Biochemist: The target is an archaeal protein containing a DUF5659 domain, and the binder is an antibody Fv.

Target sequence: MRKIFMKNKKKQVAISDFYLAAFLRAKGFRLLKVEWDKNNPHRAFFVFEDKEGRESLIENFLFGKAKIEPKSFISAIKELKQLLHSNL

Starting Fv: VH: EVQLVESGGGLVRPGRSLRLSCTVSGFSISFLDMSWVRQAPGKGLEWISFILWQSDGGTKEYAASVKGRFTISRDDSKNIAYLQMNSLKTEDTAVYYCTRRVTLRTDKSRSVLTAVWGQGTTVTVSS VL: DIQMTQSPSSLSASVGDRVTITCRTSQDIGNGLAWYQQKPGKAPKLLIFDASTRKTGVPSRFSGSGSGTVFTLTISSLQPEDFAAYYCQQTYSDLTTFGQGTRLEIK

Predicted complex (target, then binder):
């Protein structure tokens, strides 16, 4: 007997830009893991569960005037730095 | 917002050297991936170099046309990226843009965005 | 290196025309393609990334499509400010490359 499980695959976005990753984290994106590039082992990717509005947030951060609560951004920066220094 | 301003272009003779600067405002260069793209007169765009933000592994890559002659670097204390251009050739005549590089991957795609462009600085290599 | 070939190399069109520019790649790059507009004396401007995602503020008359090895930029009703050079860029590889460009001129 064969069971067919229909499971929603979580959409993911991986970001190598540190400040953009911290911005998305501070905006409430769930951080799933840190991956290291197979072809460049010093390059980290911050892997987030993707959600609606990601493109607009990225563009506002890169090209526009993004707004963020300062303590949330500082906390995200510290979290990501700690993850980079830990050998998970 | 991130702004990039190139400087240091000019007229130089073949075989000489020139250093371009890219002054970054808005963010600390310490955590930015940076690249250089050039455009010869009447020609298309050519990516020439990148440098990644991670300082101990700040990987640098070069297009074959400039490898061995050009060196990308940065000075985090001044918030400046550099392109050292040695052994210049007439073929290096171009407008040089510094750019901010951002890498994204989704379950459907991989994107290496050239997210922000400077205004460019002109290098003319002529006898 | 991933080679990028644009067609046509140049194109004359009138205001109101529909124009299509094609970018072909030497290997499958999924959706890893961007389109840029460049006016004389200016830096290129990003129009579209991930093959079909329009950058905020880019008019809806610009659209991108395709995946794999063939991609198109379409301008559905050409405006006077659209006369420029257009470039595709593969964004799949760390060693990113550009198409040779398409010059769109007023007829």

Where is the site?

Structural biologist: It spans a strand carrying Ala14, the loop at Ser16 and Asp17, another loop at His42 and Arg43, and helices presenting Phe18, Tyr19, Ile58, Glu59, Leu62 and Phe63. Target residues have no prefix; H: and L: mark the heavy and light chains, each numbered sequentially. All structures and binding changes here are computed, not measured.

Biochemist: What does the first trial, H:S28Y/F31I/Q54Y, do?

Structural biologist: The modelled interaction gets weaker. In CDR-H1, H:Ser28 grazes Tyr19 and H:Phe31 packs against Phe18, Tyr19 and Lys81; in CDR-H2, H:Gln54 hydrogen-bonds to the His42 backbone. The mutant cannot be placed reliably, so its contacts and the culprit are unknown. The starting design remains the baseline, our best so far.

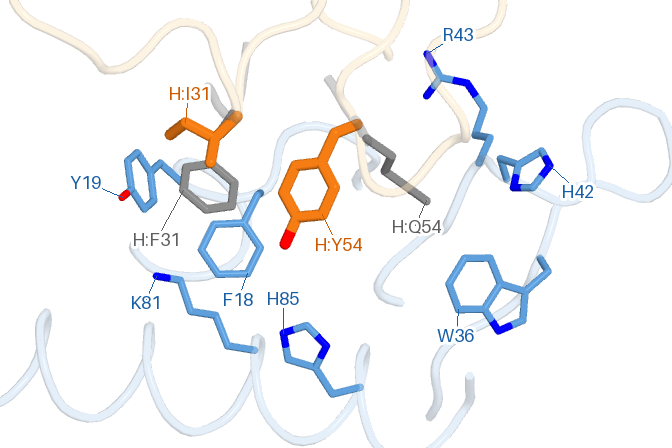
H:Q54Y/F31I near Phe18, Tyr19, His42 and Lys81, with old side chains gray, new ones orange and target residues blue. These views use one predicted model apiece and draw its polar contacts as dashes; the text follows the consensus of the predictions, so the two can differ.

Biochemist: And H:F31M alone?

Structural biologist: Predicted binding is essentially unchanged. Methionine reaches the same Phe18, Tyr19 and Lys81, suggesting that a long hydrophobic side chain can substitute for the ring. We keep phenylalanine.

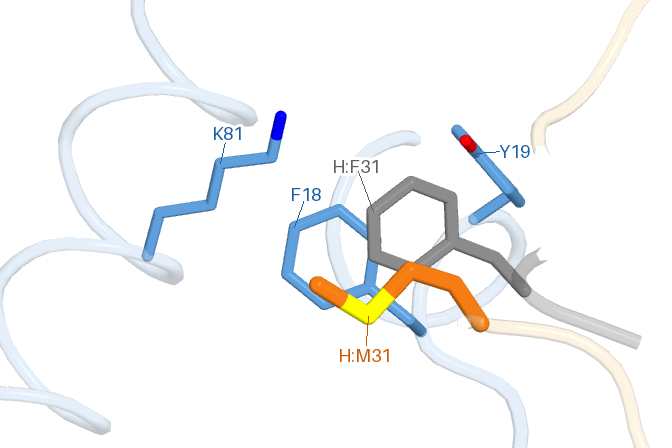
H:F31M beside Phe18, Tyr19 and Lys81.

Biochemist: What about H:F31Y/Q54E/R105Y?

Structural biologist: That is predicted to impair binding. H:Arg105, in CDR-H3, pairs backbones with Ala14, packs against Ala14 and Phe45, and forms a salt bridge with Glu35. Tyrosine cannot supply that charge, while the other mutations add a hydroxyl near Phe18 and an acid near His42. With no dependable pose, I cannot separate their effects.

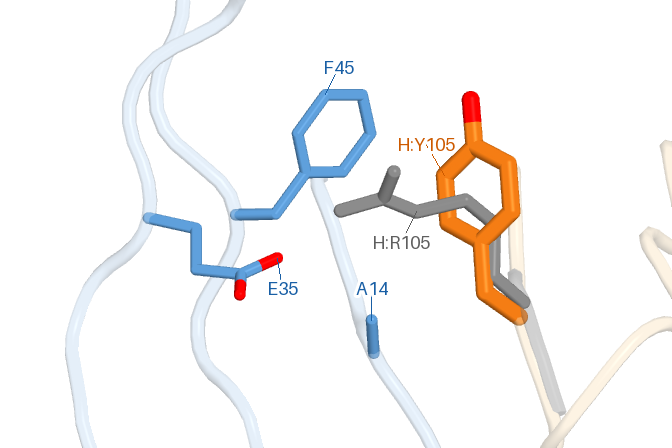
H:R105Y with Ala14, Glu35 and Phe45.

Biochemist: How does H:F31V/L52D/A115W fare?

Structural biologist: The modelled interaction gets much weaker, and the pose is uncertain. Valine shortens position 31, aspartate replaces the CDR-H2 leucine lying against Arg43, and tryptophan adds bulk where a CDR-H3 alanine meets Phe63. Lost packing or crowding could outweigh any attraction between the acid and Arg43.

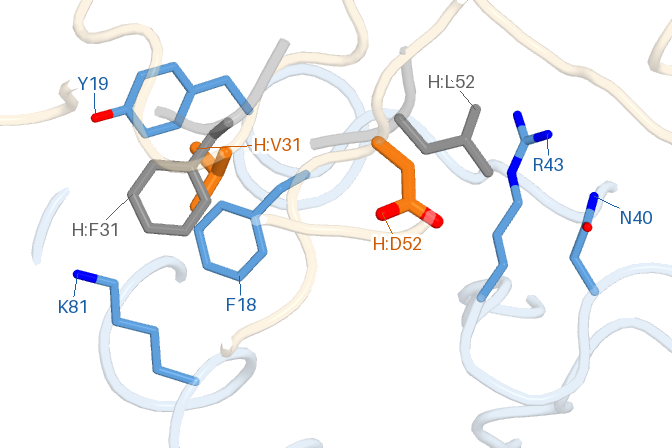
H:F31V/L52D near Phe18, Tyr19, Arg43 and Lys81.

Biochemist: What happens with H:L104D?

Structural biologist: This mutation alone is predicted to impair binding severely. H:Leu104, in CDR-H3, nestles against Ile15 and Ile58. No reliable pose emerges for aspartate, but burying a charge among those hydrocarbon side chains would probably be costly.

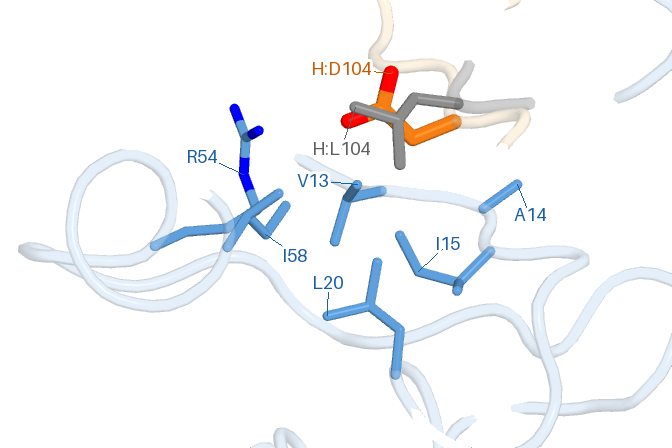
H:L104D among Ile15, Leu20 and Ile58.

Biochemist: And H:R105M/V116L with L:T56I?

Structural biologist: The modelled interaction stays about level, so the baseline stands. H:Met105 retains the Ala14 and Phe45 contacts without the Glu35 salt bridge. In CDR-H3, position 116 gives up a marginal touch on Leu62. In CDR-L2, L:Ile56 loses threonine's side-chain hydrogen bond to Glu59, but keeps the backbone one and packs against Glu59 and Asn60. The lost polar contacts may be dispensable, or offset.

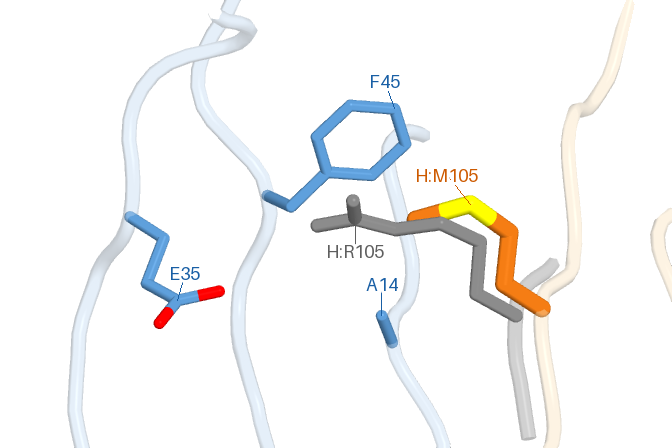
H:R105M beside Ala14, Glu35 and Phe45.

Biochemist: What comes of H:L104I/R105V?

Structural biologist: The pair is predicted to improve binding and becomes the baseline. H:Ile104 keeps Ile15 and Ile58 and also reaches Leu20. H:Val105 loses the salt bridge and the packing against Ala14, but retains the backbone bond and Phe45. Both new residues are beta-branched, which may suit an extended loop running along a target strand, though this trial cannot divide the credit.

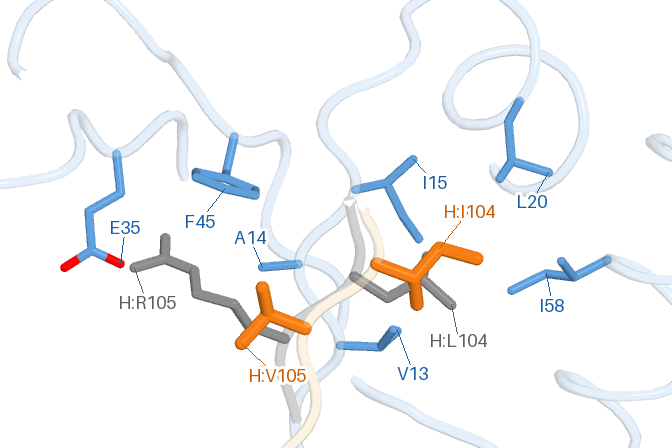
H:L104I/R105V with Ala14, Ile15, Leu20, Phe45 and Ile58.

Biochemist: From there, H:I104S/D107F?

Structural biologist: The modelled interaction weakens sharply, with no trustworthy pose. H:Asp107, also in CDR-H3, only skims Lys11 and Gln12, whereas H:Ile104 sits against Ile15, Leu20 and Ile58. Given the aspartate result, I suspect the small, polar serine, although phenylalanine could contribute.

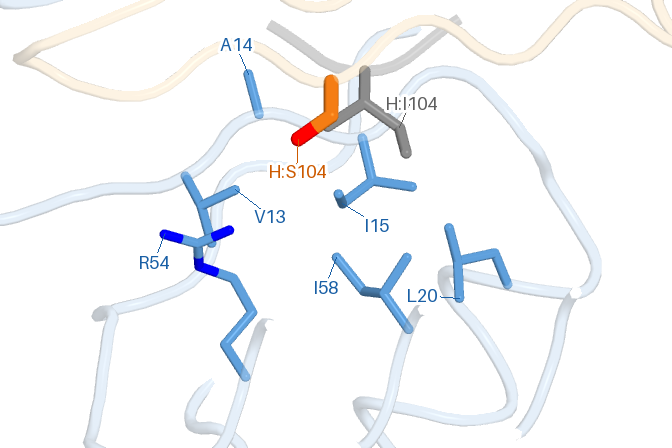
H:I104S facing Ile15, Leu20 and Ile58.

Biochemist: What about H:A115V?

Structural biologist: The modelled interaction gets stronger, and valine is carried forward. In the current baseline, alanine contacts Leu62; valine covers both Leu62 and Phe63, although H:Val102 loses its hold on Leu62. A little more hydrocarbon seems to fit this helical surface better.

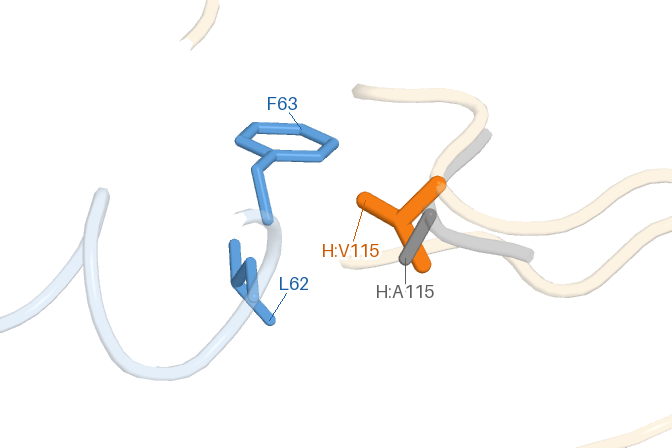
H:A115V against Leu62 and Phe63.

Biochemist: And H:L32N/W53L with L:F49G?

Structural biologist: Together they are predicted to impair binding greatly. H:Leu32 in CDR-H1 rests on Tyr19. H:Trp53 in CDR-H2 hydrogen-bonds to the Ser16 backbone and packs against Phe18, Phe46 and Leu84. The framework residue L:Phe49 merely brushes Glu59 and Phe63. The mutant's placement is unresolved, but losing the indole's surface and hydrogen-bond donor is one plausible cause.

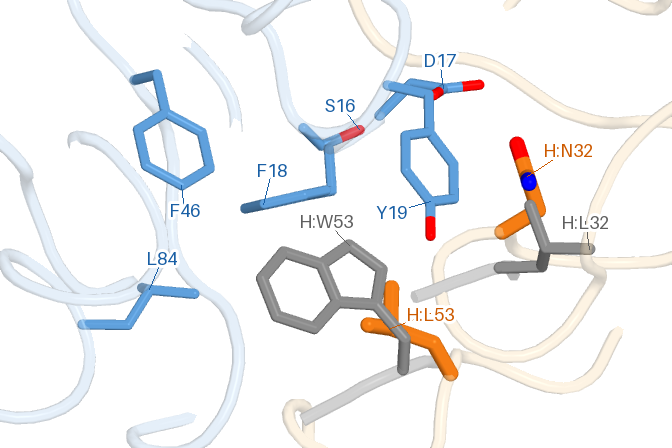
H:W53L/L32N near Ser16, Phe18, Tyr19, Phe46 and Leu84.

Biochemist: What does restoring arginine, H:V105R, do?

Structural biologist: Predicted binding hardly moves, so valine stays. Either residue bonds to the Ala14 backbone and touches Phe45. Arginine now sits near the like-charged Arg43 without regaining Glu35, and H:Thr59 loses Asn40. This tolerance suggests that isoleucine at 104 supplied most of the earlier pair's gain.

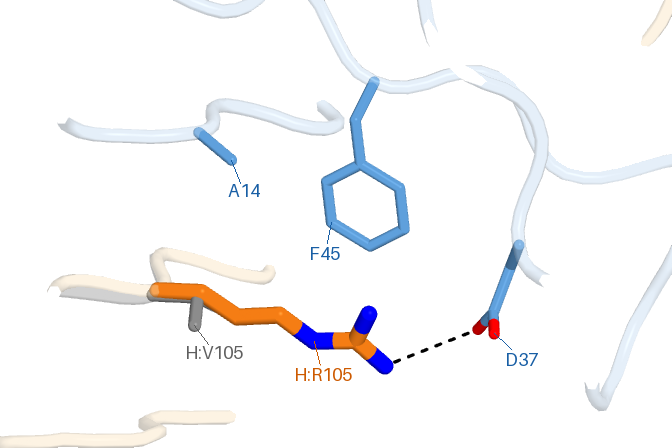
H:V105R with Ala14, Asp37 and Phe45.

Biochemist: How about H:D56P?

Structural biologist: It is predicted to improve binding and joins the baseline. This CDR-H2 aspartate hydrogen-bonds to His42 and packs against it, while proline makes no consistent target contact. Meanwhile H:Gln54 leaves His42, bonding to the Ser16 backbone and packing against Ala44. Proline restricts backbone geometry, so the benefit may come indirectly from the loop's shape.

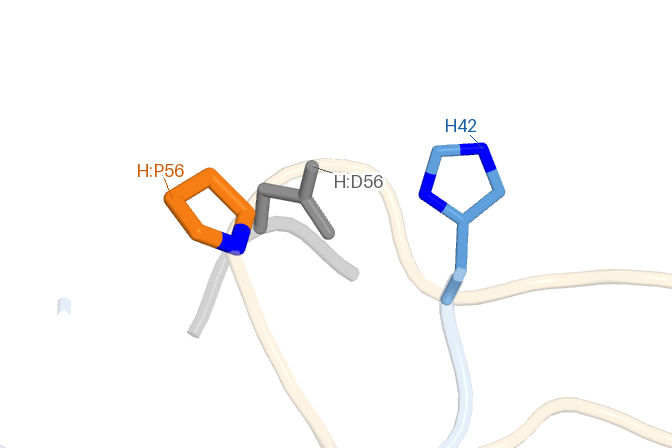
H:D56P beside His42.

Biochemist: And H:L52F/G57D with L:F49S?

Structural biologist: The modelled interaction strengthens, and all three are kept. H:Phe52 lies against Arg43 as leucine did, possibly adding a cation–pi attraction. Position 57 in CDR-H2 has no stable target contact either way. L:Ser49 gives up phenylalanine's packing, by now against Glu59 and Phe63, while L:Lys55 gains a salt bridge to Glu59. H:Val102 recovers Leu62, and H:Gln54 loses its Ser16 bond. No single mutation can be credited.

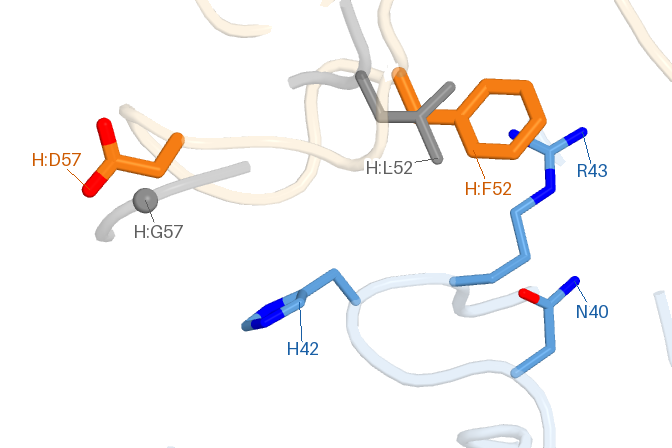
H:L52F/G57D near Asn40, His42 and Arg43.

Biochemist: What is the effect of H:F27G/V105T with L:K55H?

Structural biologist: Here the modelled interaction gets weaker. In CDR-H1, H:Phe27 packs against Tyr19, which glycine scarcely reaches. In CDR-L2, L:His55 still touches Phe63 and packs against Glu59, but trades the salt bridge for a hydrogen bond. H:Thr105 preserves the Ala14 backbone bond, so the other two mutations look likelier causes.

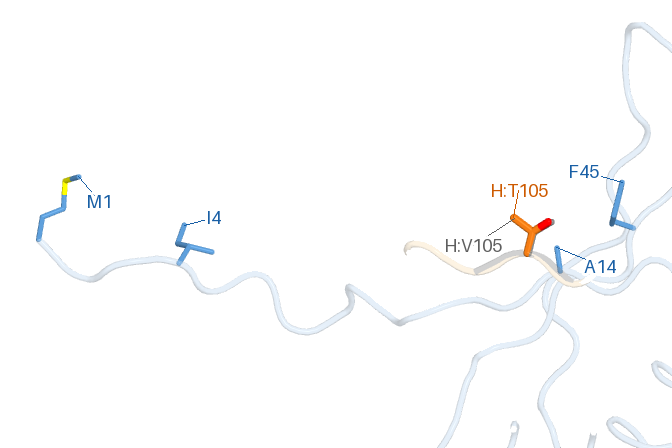
H:V105T beside Ala14 and Phe45.

Biochemist: And H:F31L/D33G/R100H?

Structural biologist: A large loss of binding is predicted. H:Leu31 keeps Phe18 and Tyr19 but misses Lys81. Glycine removes the salt bridge from H:Asp33, in CDR-H1, to Arg43. In CDR-H3, the H:Arg100 salt bridge to Asp17 becomes a histidine hydrogen bond. H:Gln54 also loses a bond to the Ala44 backbone, though H:Phe52 gains packing there. The lost charge pairs probably matter, but neither is tested alone.

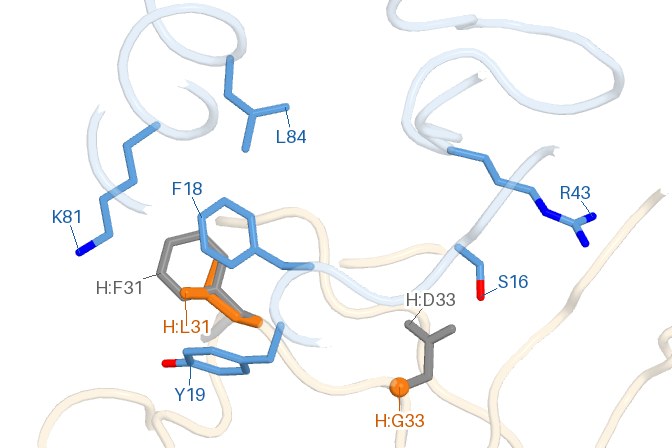
H:F31L/D33G near Phe18, Tyr19, Arg43 and Lys81.

Biochemist: What about H:D107E?

Structural biologist: The modelled interaction is much the same, and aspartate stays. The longer acid exchanges glancing contacts with Lys11 and Gln12 for packing against Phe5, and H:Thr59 picks up Pro41. These seem to be peripheral contacts worth little.

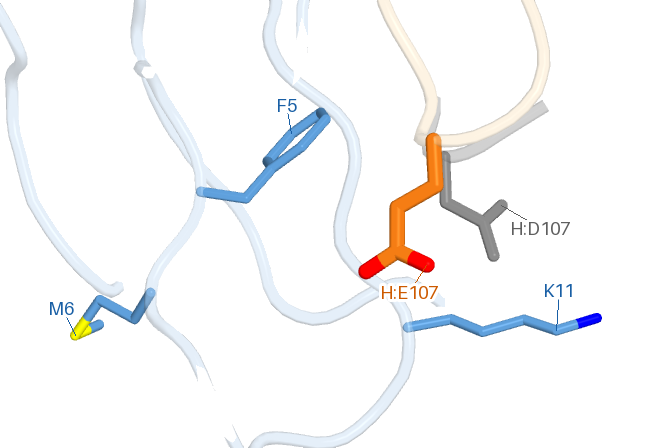
H:D107E with Phe5, Met6 and Lys11.

Biochemist: And H:R100P/T103I?

Structural biologist: They are predicted to impair binding substantially. Proline abolishes the Asp17 salt bridge and may distort CDR-H3. In the same loop, H:Ile103 keeps threonine's backbone bonds to Ser16 and its Phe45 contact, and packs against Ser16 and Arg43, but cannot hydrogen-bond to the arginine. H:Arg101 ends up near the like-charged Arg43, and H:Phe27, H:Ser28 and H:Leu32 all lose Tyr19, suggesting a disturbance beyond the mutated sites.

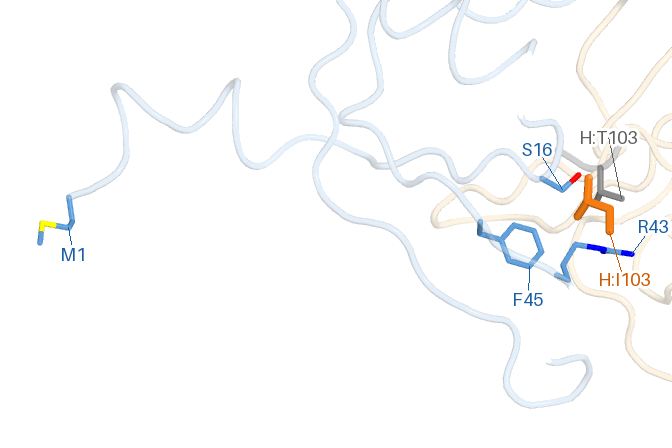
H:T103I beside Ser16, Arg43 and Phe45.

Biochemist: Which design comes out best overall?

Structural biologist: The one carrying H:L52F/D56P/G57D/L104I/R105V/A115V and L:F49S. Its modelled interaction is much stronger than the starting design's, and its interface is predicted with confidence.

Final Fv: VH: EVQLVESGGGLVRPGRSLRLSCTVSGFSISFLDMSWVRQAPGKGLEWISFIFWQSPDGTKEYAASVKGRFTISRDDSKNIAYLQMNSLKTEDTAVYYCTRRVTIVTDKSRSVLTVVWGQGTTVTVSS VL: DIQMTQSPSSLSASVGDRVTITCRTSQDIGNGLAWYQQKPGKAPKLLISDASTRKTGVPSRFSGSGSGTVFTLTISSLQPEDFAAYYCQQTYSDLTTFGQGTRLEIK

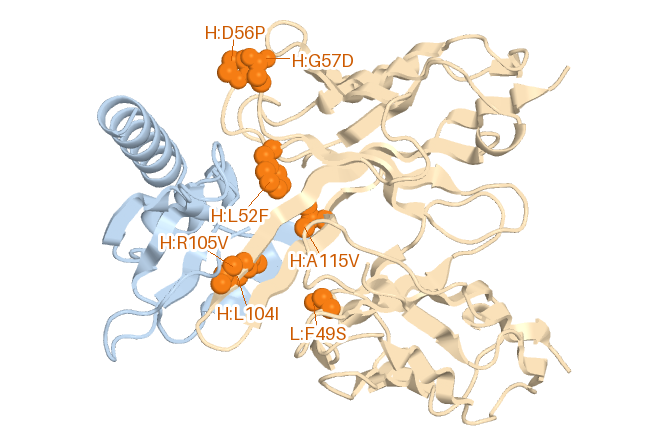
The final complex, with the target pale blue, the binder pale orange and side chains that differ from the start as orange spheres.

Biochemist: So what does this target want from a binder?

Structural biologist: The predictions favor a CDR-H3 whose backbone pairs with Ala14 and Ser16, with hydrophobic side chains on the neighbouring surfaces: H:Ile104 against Ile15, Leu20 and Ile58, and H:Val115 against Leu62 and Phe63. Position 105 is permissive, apparently because its main contact uses the backbone. Phenylalanine or methionine suits H:31, and proline at H:56 seems to help through loop shape.

With less certainty, since these changed only in combination, they favor aromatics at H:27, H:52 and H:53, and polar partners for the target's charges: H:Asp33 and H:Thr103 for Arg43, H:Arg100 for Asp17, and L:Lys55 for Glu59. They argue most clearly against a charge at H:104, and more tentatively against serine there, stripping bulk from the contacts around Phe18 and Tyr19, or breaking the salt bridges to Asp17 and Arg43.